Mutating a nanobody against a Nostoc Nif11 domain-containing protein

Target sequence: MDSKTLQQLQDEIQQKLLESVQNAGLDSVLEKYGVLDDKTLKVQWQCNLDPNEIKSGDAADEQGIVLMQRSWCVPCPSNGNPLGCNC

Starting nanobody: QVQLVESGGGLVQAGGSLRLSCAASGSDYRYLIMGWYRQAPGKQRELVAAINFYGRIEYADSVKGRFTISRDNAKNTVYLQMNSLKPGDTAVYYCNLEAEKGLYEYEYWGQGTQVTVSS

The site on this Nif11 domain-containing protein has a helical stretch from Gln10 to Ser28, strand residues including Met68, Arg70 and Trp72, and a loop from Ser78 to Asn86. The nanobody meets it with its CDR loops and part of its framework. Residues are numbered sequentially along each chain, without an antibody numbering scheme. All structures and binding effects here are computed, and however plausible, none has been measured. Each variant is made from the best design so far and compared with it.

1. Q: How would you describe the impact of Gly102Leu on binding? A: Negligible, by prediction. In CDR3, the backbone of Gly102 hydrogen-bonds to target Gln14. Leucine loses that bond and only grazes target Gln7, so the added bulk seems to find little to hold. The starting design stays.

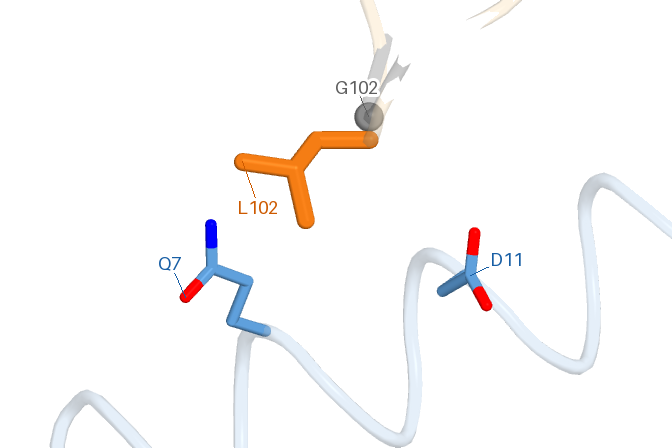
Gly102Leu near target Gln7 and Asp11, with the old side chain in gray, the new one in orange and target residues in blue. The close-ups each come from a single predicted structure, whose polar contacts are dashed; the description keeps to bonds found in a majority of the models.

2. Q: Does Leu32Gly + Ile51Arg cost us anything in binding? A: Yes, a large loss is predicted. Leu32 in CDR1 rests against target Trp72, while Ile51 in CDR2 brushes target Leu83. The variant cannot be placed reliably on the target. Removing a hydrophobic contact or replacing isoleucine with a long, charged side chain could each be responsible.

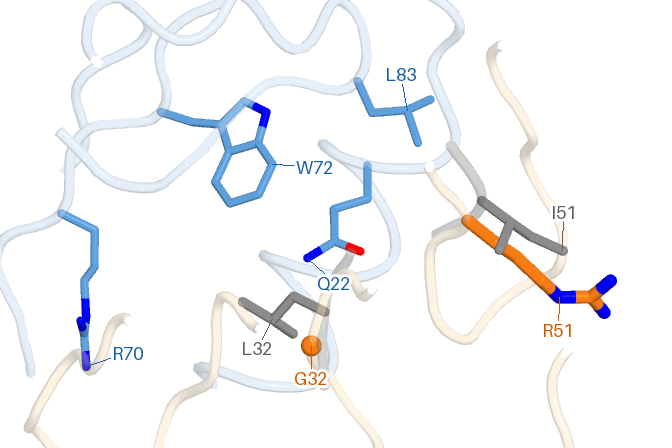
Leu32Gly + Ile51Arg with target Gln22, Arg70, Trp72 and Leu83.

3. Q: Is Gly102Ile positive, negative or null for affinity? A: Null, as modelled. Like leucine, isoleucine gives up the backbone bond to target Gln14 and just reaches Gln7. Binder Glu98 also loses contact with target Cys85. The position appears to tolerate these hydrophobic side chains without profiting from them, and glycine stays.

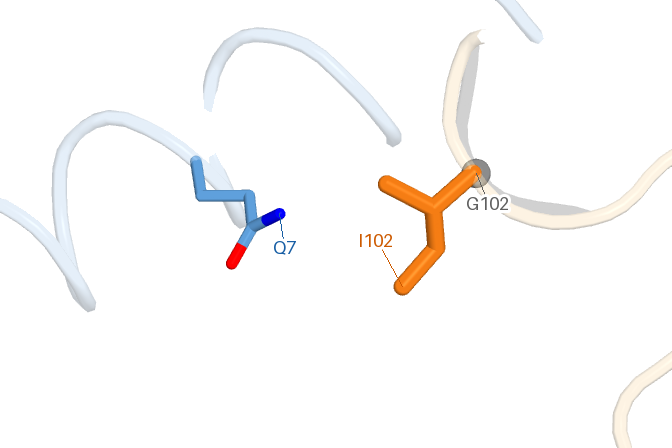
Gly102Ile beside target Gln7.

4. Q: What impact does Leu32Pro + Tyr104Val have on binding? A: A positive one is predicted. Position 32 moves from target Trp72 to Leu18, and its backbone hydrogen-bonds to target Gln22. In CDR3, Tyr104 has no lasting contact, and valine only skims target Arg70. Binder Asn52 and Leu103 gain contact with target Gln22 and Met68 respectively, while binder Ile33 leaves target Trp72 and Gly84. Proline may stiffen CDR1 in a shape that suits the helix, though the credit cannot be divided. Both mutations are carried forward.

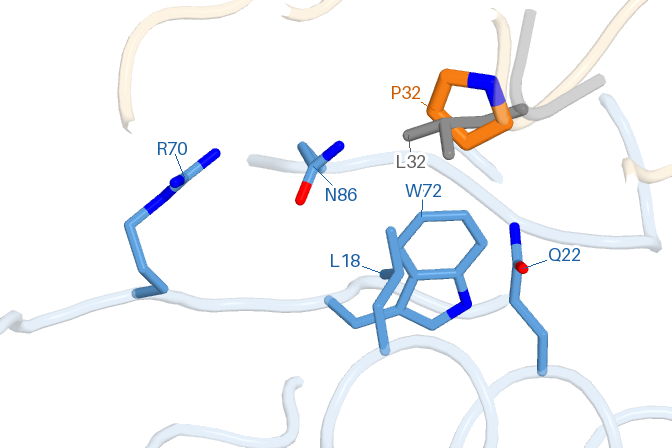
Leu32Pro with target Leu18, Gln22, Arg70, Trp72 and Asn86.

5. Q: Is there a binding cost to Pro32Val + Asn52Asp? A: Yes, the computed cost is large. Pro32 and CDR2's Asn52 both touch target Gln22, and the variant has no dependable bound structure. Valine lacks proline's backbone constraint, while aspartate trades an amide that can donate hydrogen bonds for a negative charge. Either might unsettle this patch.

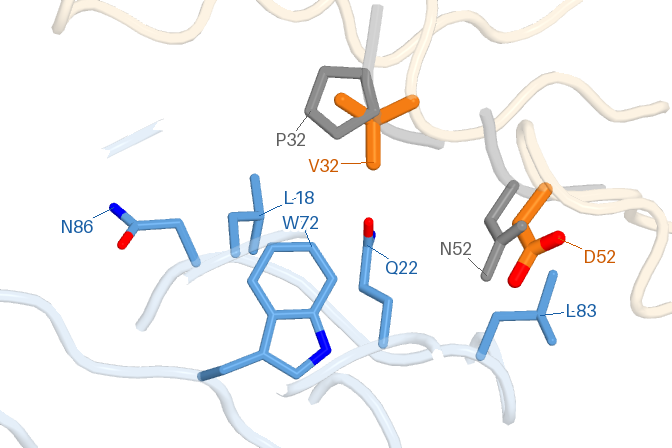
Pro32Val + Asn52Asp with target Leu18, Gln22, Trp72 and Leu83.

6. Q: How does Arg30Gly rate for affinity? A: Negative, by prediction. Arg30 in CDR1 lies against target Gln15, whereas glycine makes no lasting contact. Binder Pro32 loses target Leu18 and Gln22, binder Asn52 loses its packing against Gln22, and binder Ile33 returns to target Trp72. The arginine may therefore help seat its neighbours on the helix.

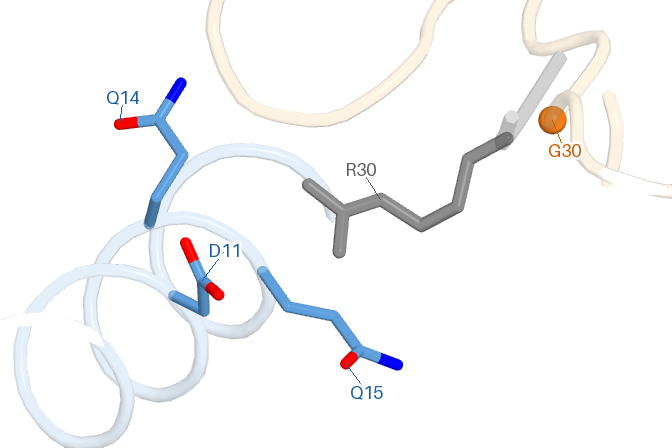
Arg30Gly with target Asp11, Gln14 and Gln15.

7. Q: How would you describe the effect of Arg30Val + Asn52Asp? A: Strongly negative for predicted binding. The original residues touch target Gln15 and Gln22 respectively, and no trustworthy placement emerges for the variant. Asn52Asp is shared with variant 5, which casts suspicion on it, but shortening Arg30 could also account for the loss.

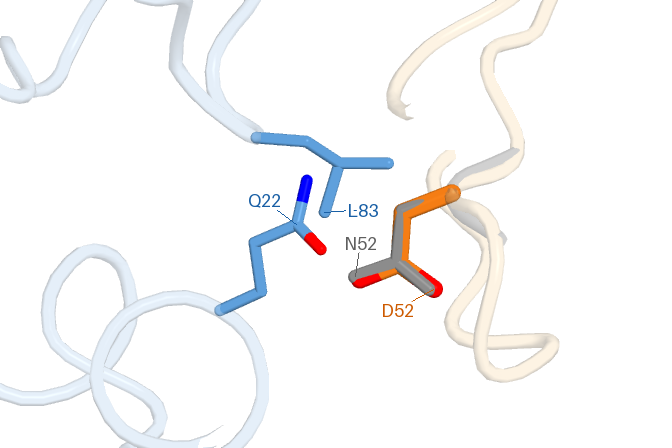
Asn52Asp near target Gln22 and Leu83, overlaid on the earlier design's pose.

8. Q: Does Arg30Lys + Leu103Ala cost any binding? A: Yes, binding is predicted to fall. Lysine keeps the positive charge and hydrogen-bonds to target Gln15. Leu103 in CDR3 nestles among target Gln14, Met68 and Arg70, with a backbone bond to Arg70, while alanine hardly reaches Arg70. Binder Pro32 also slips off the helix. The lost leucine packing is a plausible cause, although lysine may contribute.

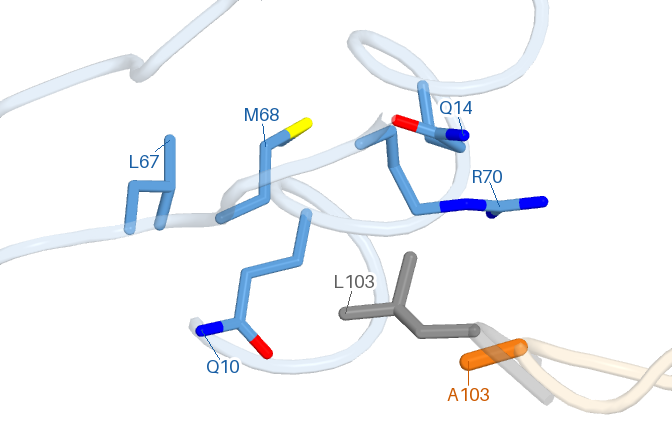
Leu103Ala with target Gln14, Leu67, Met68 and Arg70.

9. Q: Is Ile51Val + Tyr54Phe positive, negative or null for affinity? A: Negative, as computed. Position 51 brushes target Leu83 with either side chain. Tyr54 in CDR2 lies along target Glu19, Gln22 and Asn23, and phenylalanine loses Gln22. Binder Pro32 and Asn52 also lose contacts with that glutamine. Even conservative mutations can apparently disturb this area, though which one does so is unclear.

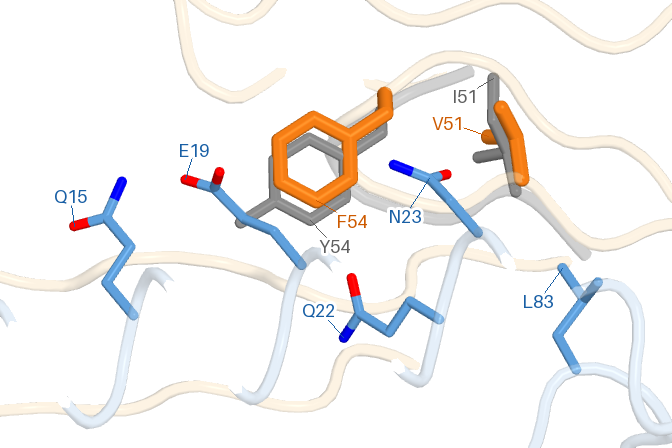
Ile51Val + Tyr54Phe with target Glu19, Gln22, Asn23 and Leu83.

10. Q: What impact does Tyr54Val have on binding? A: A large gain is predicted. Valine keeps tyrosine's contacts with target Glu19, Gln22 and Asn23. Meanwhile, binder Pro32 adds target Trp72, and binder Arg56 adds target Asn23. A compact, branched side chain probably lets the loops settle closer than an aromatic ring allows. This becomes the best design so far.

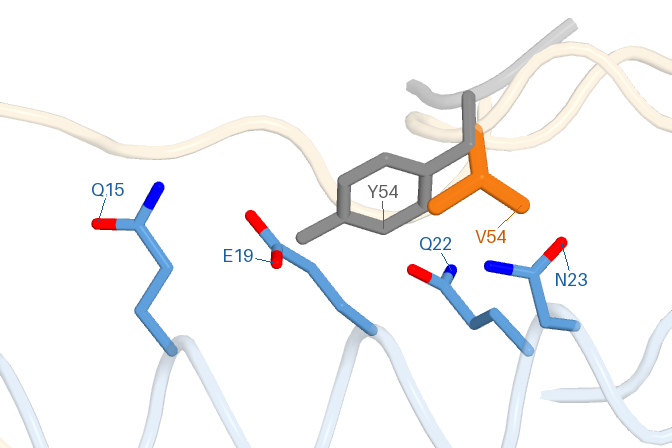
Tyr54Val with target Gln15, Glu19, Gln22 and Asn23.

11. Q: Do we give up any binding with Pro32Tyr + Phe53Met? A: Yes, a loss is expected. Tyrosine keeps target Trp72 but exchanges Leu18 and Gln22 for Cys85 and Asn86. In CDR2, Phe53 only skirts the target helix, whereas methionine lies against its Leu18, Glu19 and Gln22. However, binder Ile33 and Leu47 lose target Asn81 and Pro82 respectively, and binder Glu98 loses its bond to the backbone of target Asn86. The new contacts may come at the price of a poorer fit on the target loop.

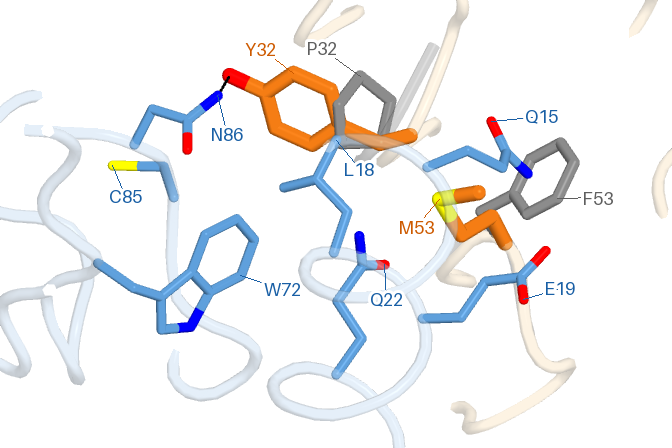
Pro32Tyr + Phe53Met with target Leu18, Glu19, Gln22, Trp72, Cys85 and Asn86.

12. Q: How does Arg30Glu + Leu103Val rate for affinity? A: Strongly negative, by prediction. In the best design so far, Arg30 forms a salt bridge with target Asp11 and a hydrogen bond with Gln15, while Leu103 sits among target Gln14, Met68 and Arg70. The variant has no reliable pose. Glutamate could repel Asp11, and valine may be too short to replace leucine.

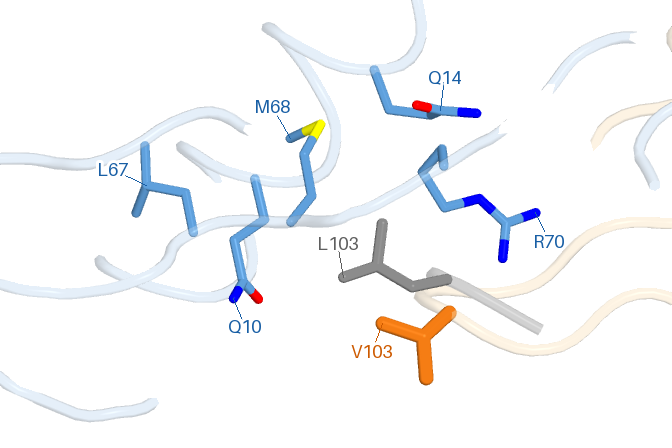
Leu103Val with target Gln14, Leu67, Met68 and Arg70, overlaid on the earlier design's pose.

13. Q: How would you describe the impact of Asn52Tyr + Val54Pro? A: Very negative for modelled binding. Asn52 hydrogen-bonds to the backbone of target Gln22, and Val54 sits against the same helix. How the variant would bind is left uncertain. Tyrosine may crowd the site, or proline may distort the CDR2 turn.

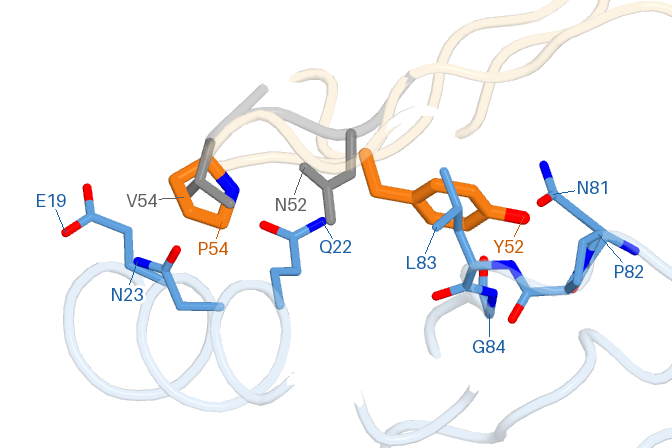
Asn52Tyr + Val54Pro with target Glu19, Gln22, Asn23 and Leu83, overlaid on the earlier design's pose.

14. Q: Does Val54Lys + Val104Ser cost us anything in binding? A: Yes, the predicted loss is large. Lysine keeps target Asn23 but loses Glu19 and Gln22, forming no salt bridge with the glutamate. Serine gives up valine's faint contact with target Arg70, and binder Asn52 and Arg56 lose packing against the helix. The contacts point toward position 54, though the mutations are not tested separately.

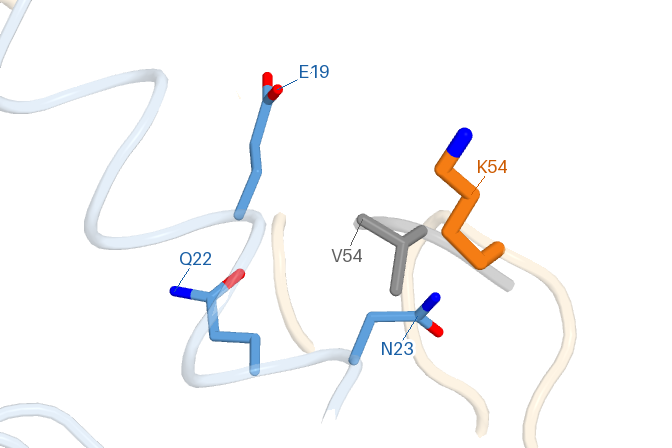
Val54Lys with target Glu19, Gln22 and Asn23.

15. Q: Is Arg56Leu + Glu100Gln positive, negative or null for affinity? A: Heavily negative, as computed. Arg56 in CDR2 forms a salt bridge with target Asp27 and a hydrogen bond with Ser28. Glu100 in CDR3 pairs with target Arg70 and hydrogen-bonds to Gln14 and Asn86. Both neutral replacements only graze the target, so the loss of complementary charges is a likely explanation.

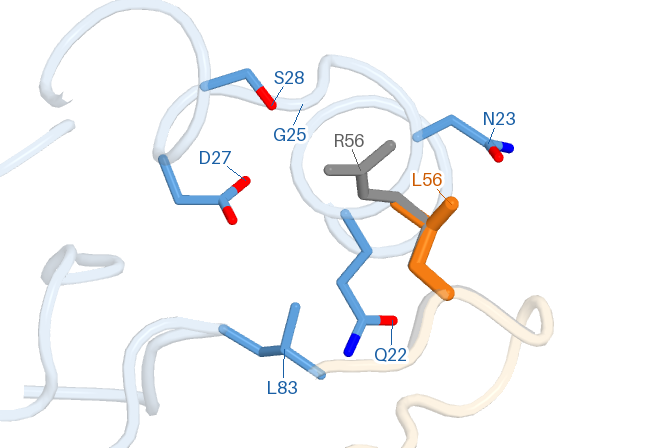
Arg56Leu with target Gln22, Asn23, Asp27, Ser28 and Leu83.

16. Q: What impact does Arg30Gly have now that Val54 is present? A: A large drop in binding is predicted. Glycine has no side chain to engage target Asp11 or Gln15, and the complex cannot be modelled with confidence. The penalty is greater than in variant 6, perhaps because the arginine now supplies a salt bridge as well as packing.

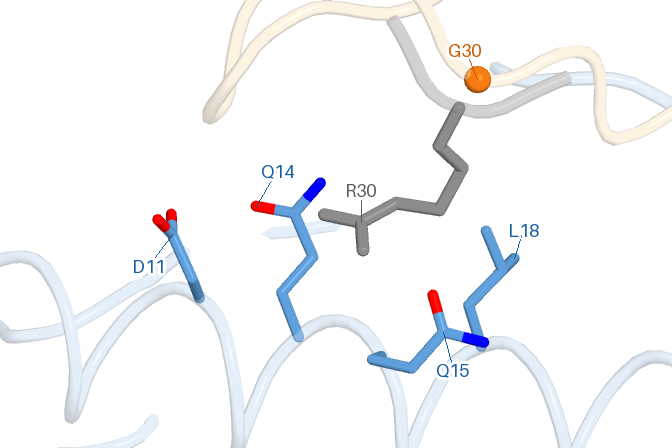
Arg30Gly with target Asp11, Gln14, Gln15 and Leu18.

17. Q: Is there a binding cost to Ala50Met + Arg56Ile? A: Yes, a large one is expected. Ala50 in CDR2 sits against target Leu83, and Arg56 engages target Asn23, Asp27 and Ser28. No convincing bound arrangement is found. Methionine may be too bulky beside Leu83, and isoleucine, like leucine earlier, cannot make arginine's polar bonds.

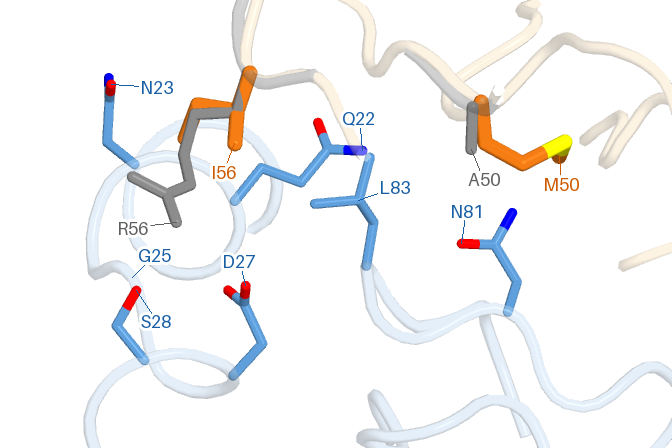
Ala50Met + Arg56Ile with target Asn23, Asp27, Ser28 and Leu83, overlaid on the earlier design's pose.

18. Q: How does Phe53Leu + Glu58Trp rate for affinity? A: Positive, by prediction. Position 53 goes from glancing contacts to a backbone hydrogen bond with target Gln22. In CDR2, Glu58 touches target Pro82 and Leu83 but sits near the like-charged Asp27. Tryptophan keeps those contacts with a broad ring and removes the charge. Binder Leu47 and Arg56 gain target Asn81 and Gly25 respectively, while binder Glu107 loses a bond to target Ser78. Either mutation could drive the gain, and both are kept.

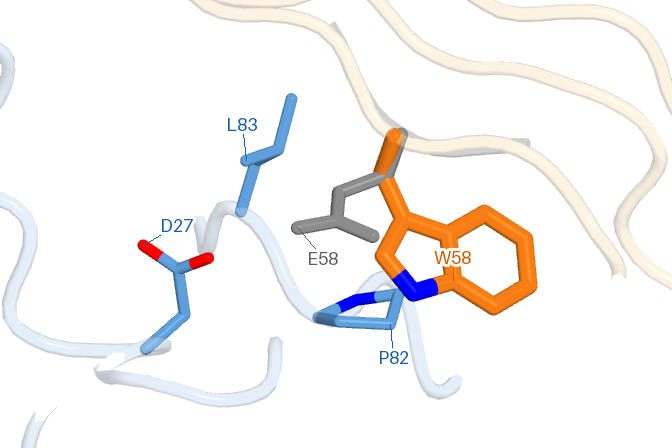
Glu58Trp with target Asp27, Pro82 and Leu83.

The best design overall is variant 18, which carries Leu32Pro + Phe53Leu + Tyr54Val + Glu58Trp + Tyr104Val. It is predicted to bind far better than the starting nanobody, with a confidently modelled interface.

Final nanobody: QVQLVESGGGLVQAGGSLRLSCAASGSDYRYPIMGWYRQAPGKQRELVAAINLVGRIWYADSVKGRFTISRDNAKNTVYLQMNSLKPGDTAVYYCNLEAEKGLVEYEYWGQGTQVTVSS

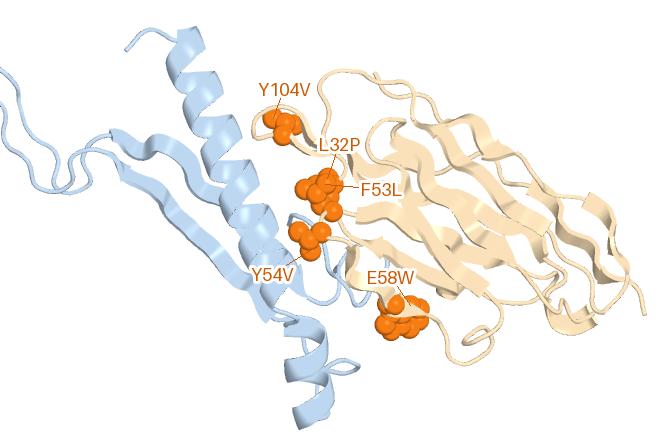
The whole final complex, with the target in pale blue, the nanobody in pale orange and side chains that differ from the start as orange spheres.

For this target, the predictions favor a close fit along the helix around its Gln22. On the binder, that means compact valine at 54, the clearest single gain, together with asparagine at 52. Proline at 32 and leucine at 53 also bond to that glutamine through their backbones, though each arrives with a second mutation.

They also favor matched charges: binder Arg30 opposite target Asp11, Arg56 opposite Asp27, and Glu100 and Glu105 opposite Arg70. Hydrophobic packing comes from binder Leu103 against target Met68, and from Ile33, Leu47, Ala50 and Trp58 around target Pro82 and Leu83. Binder Tyr37, Asn96 and Glu107 hydrogen-bond to target Asn79, and Glu98 to Asn86, but these are never mutated.

The predictions argue against removing Arg30 or keeping an aromatic ring at 54, and show no benefit from leucine or isoleucine at 102. On the weaker evidence of paired mutations, they also advise against shortening Leu103, enlarging Ala50, replacing Asn52, putting lysine or proline at 54, neutralizing Arg56 or Glu100, and leaving an acidic side chain at 58 beside target Asp27.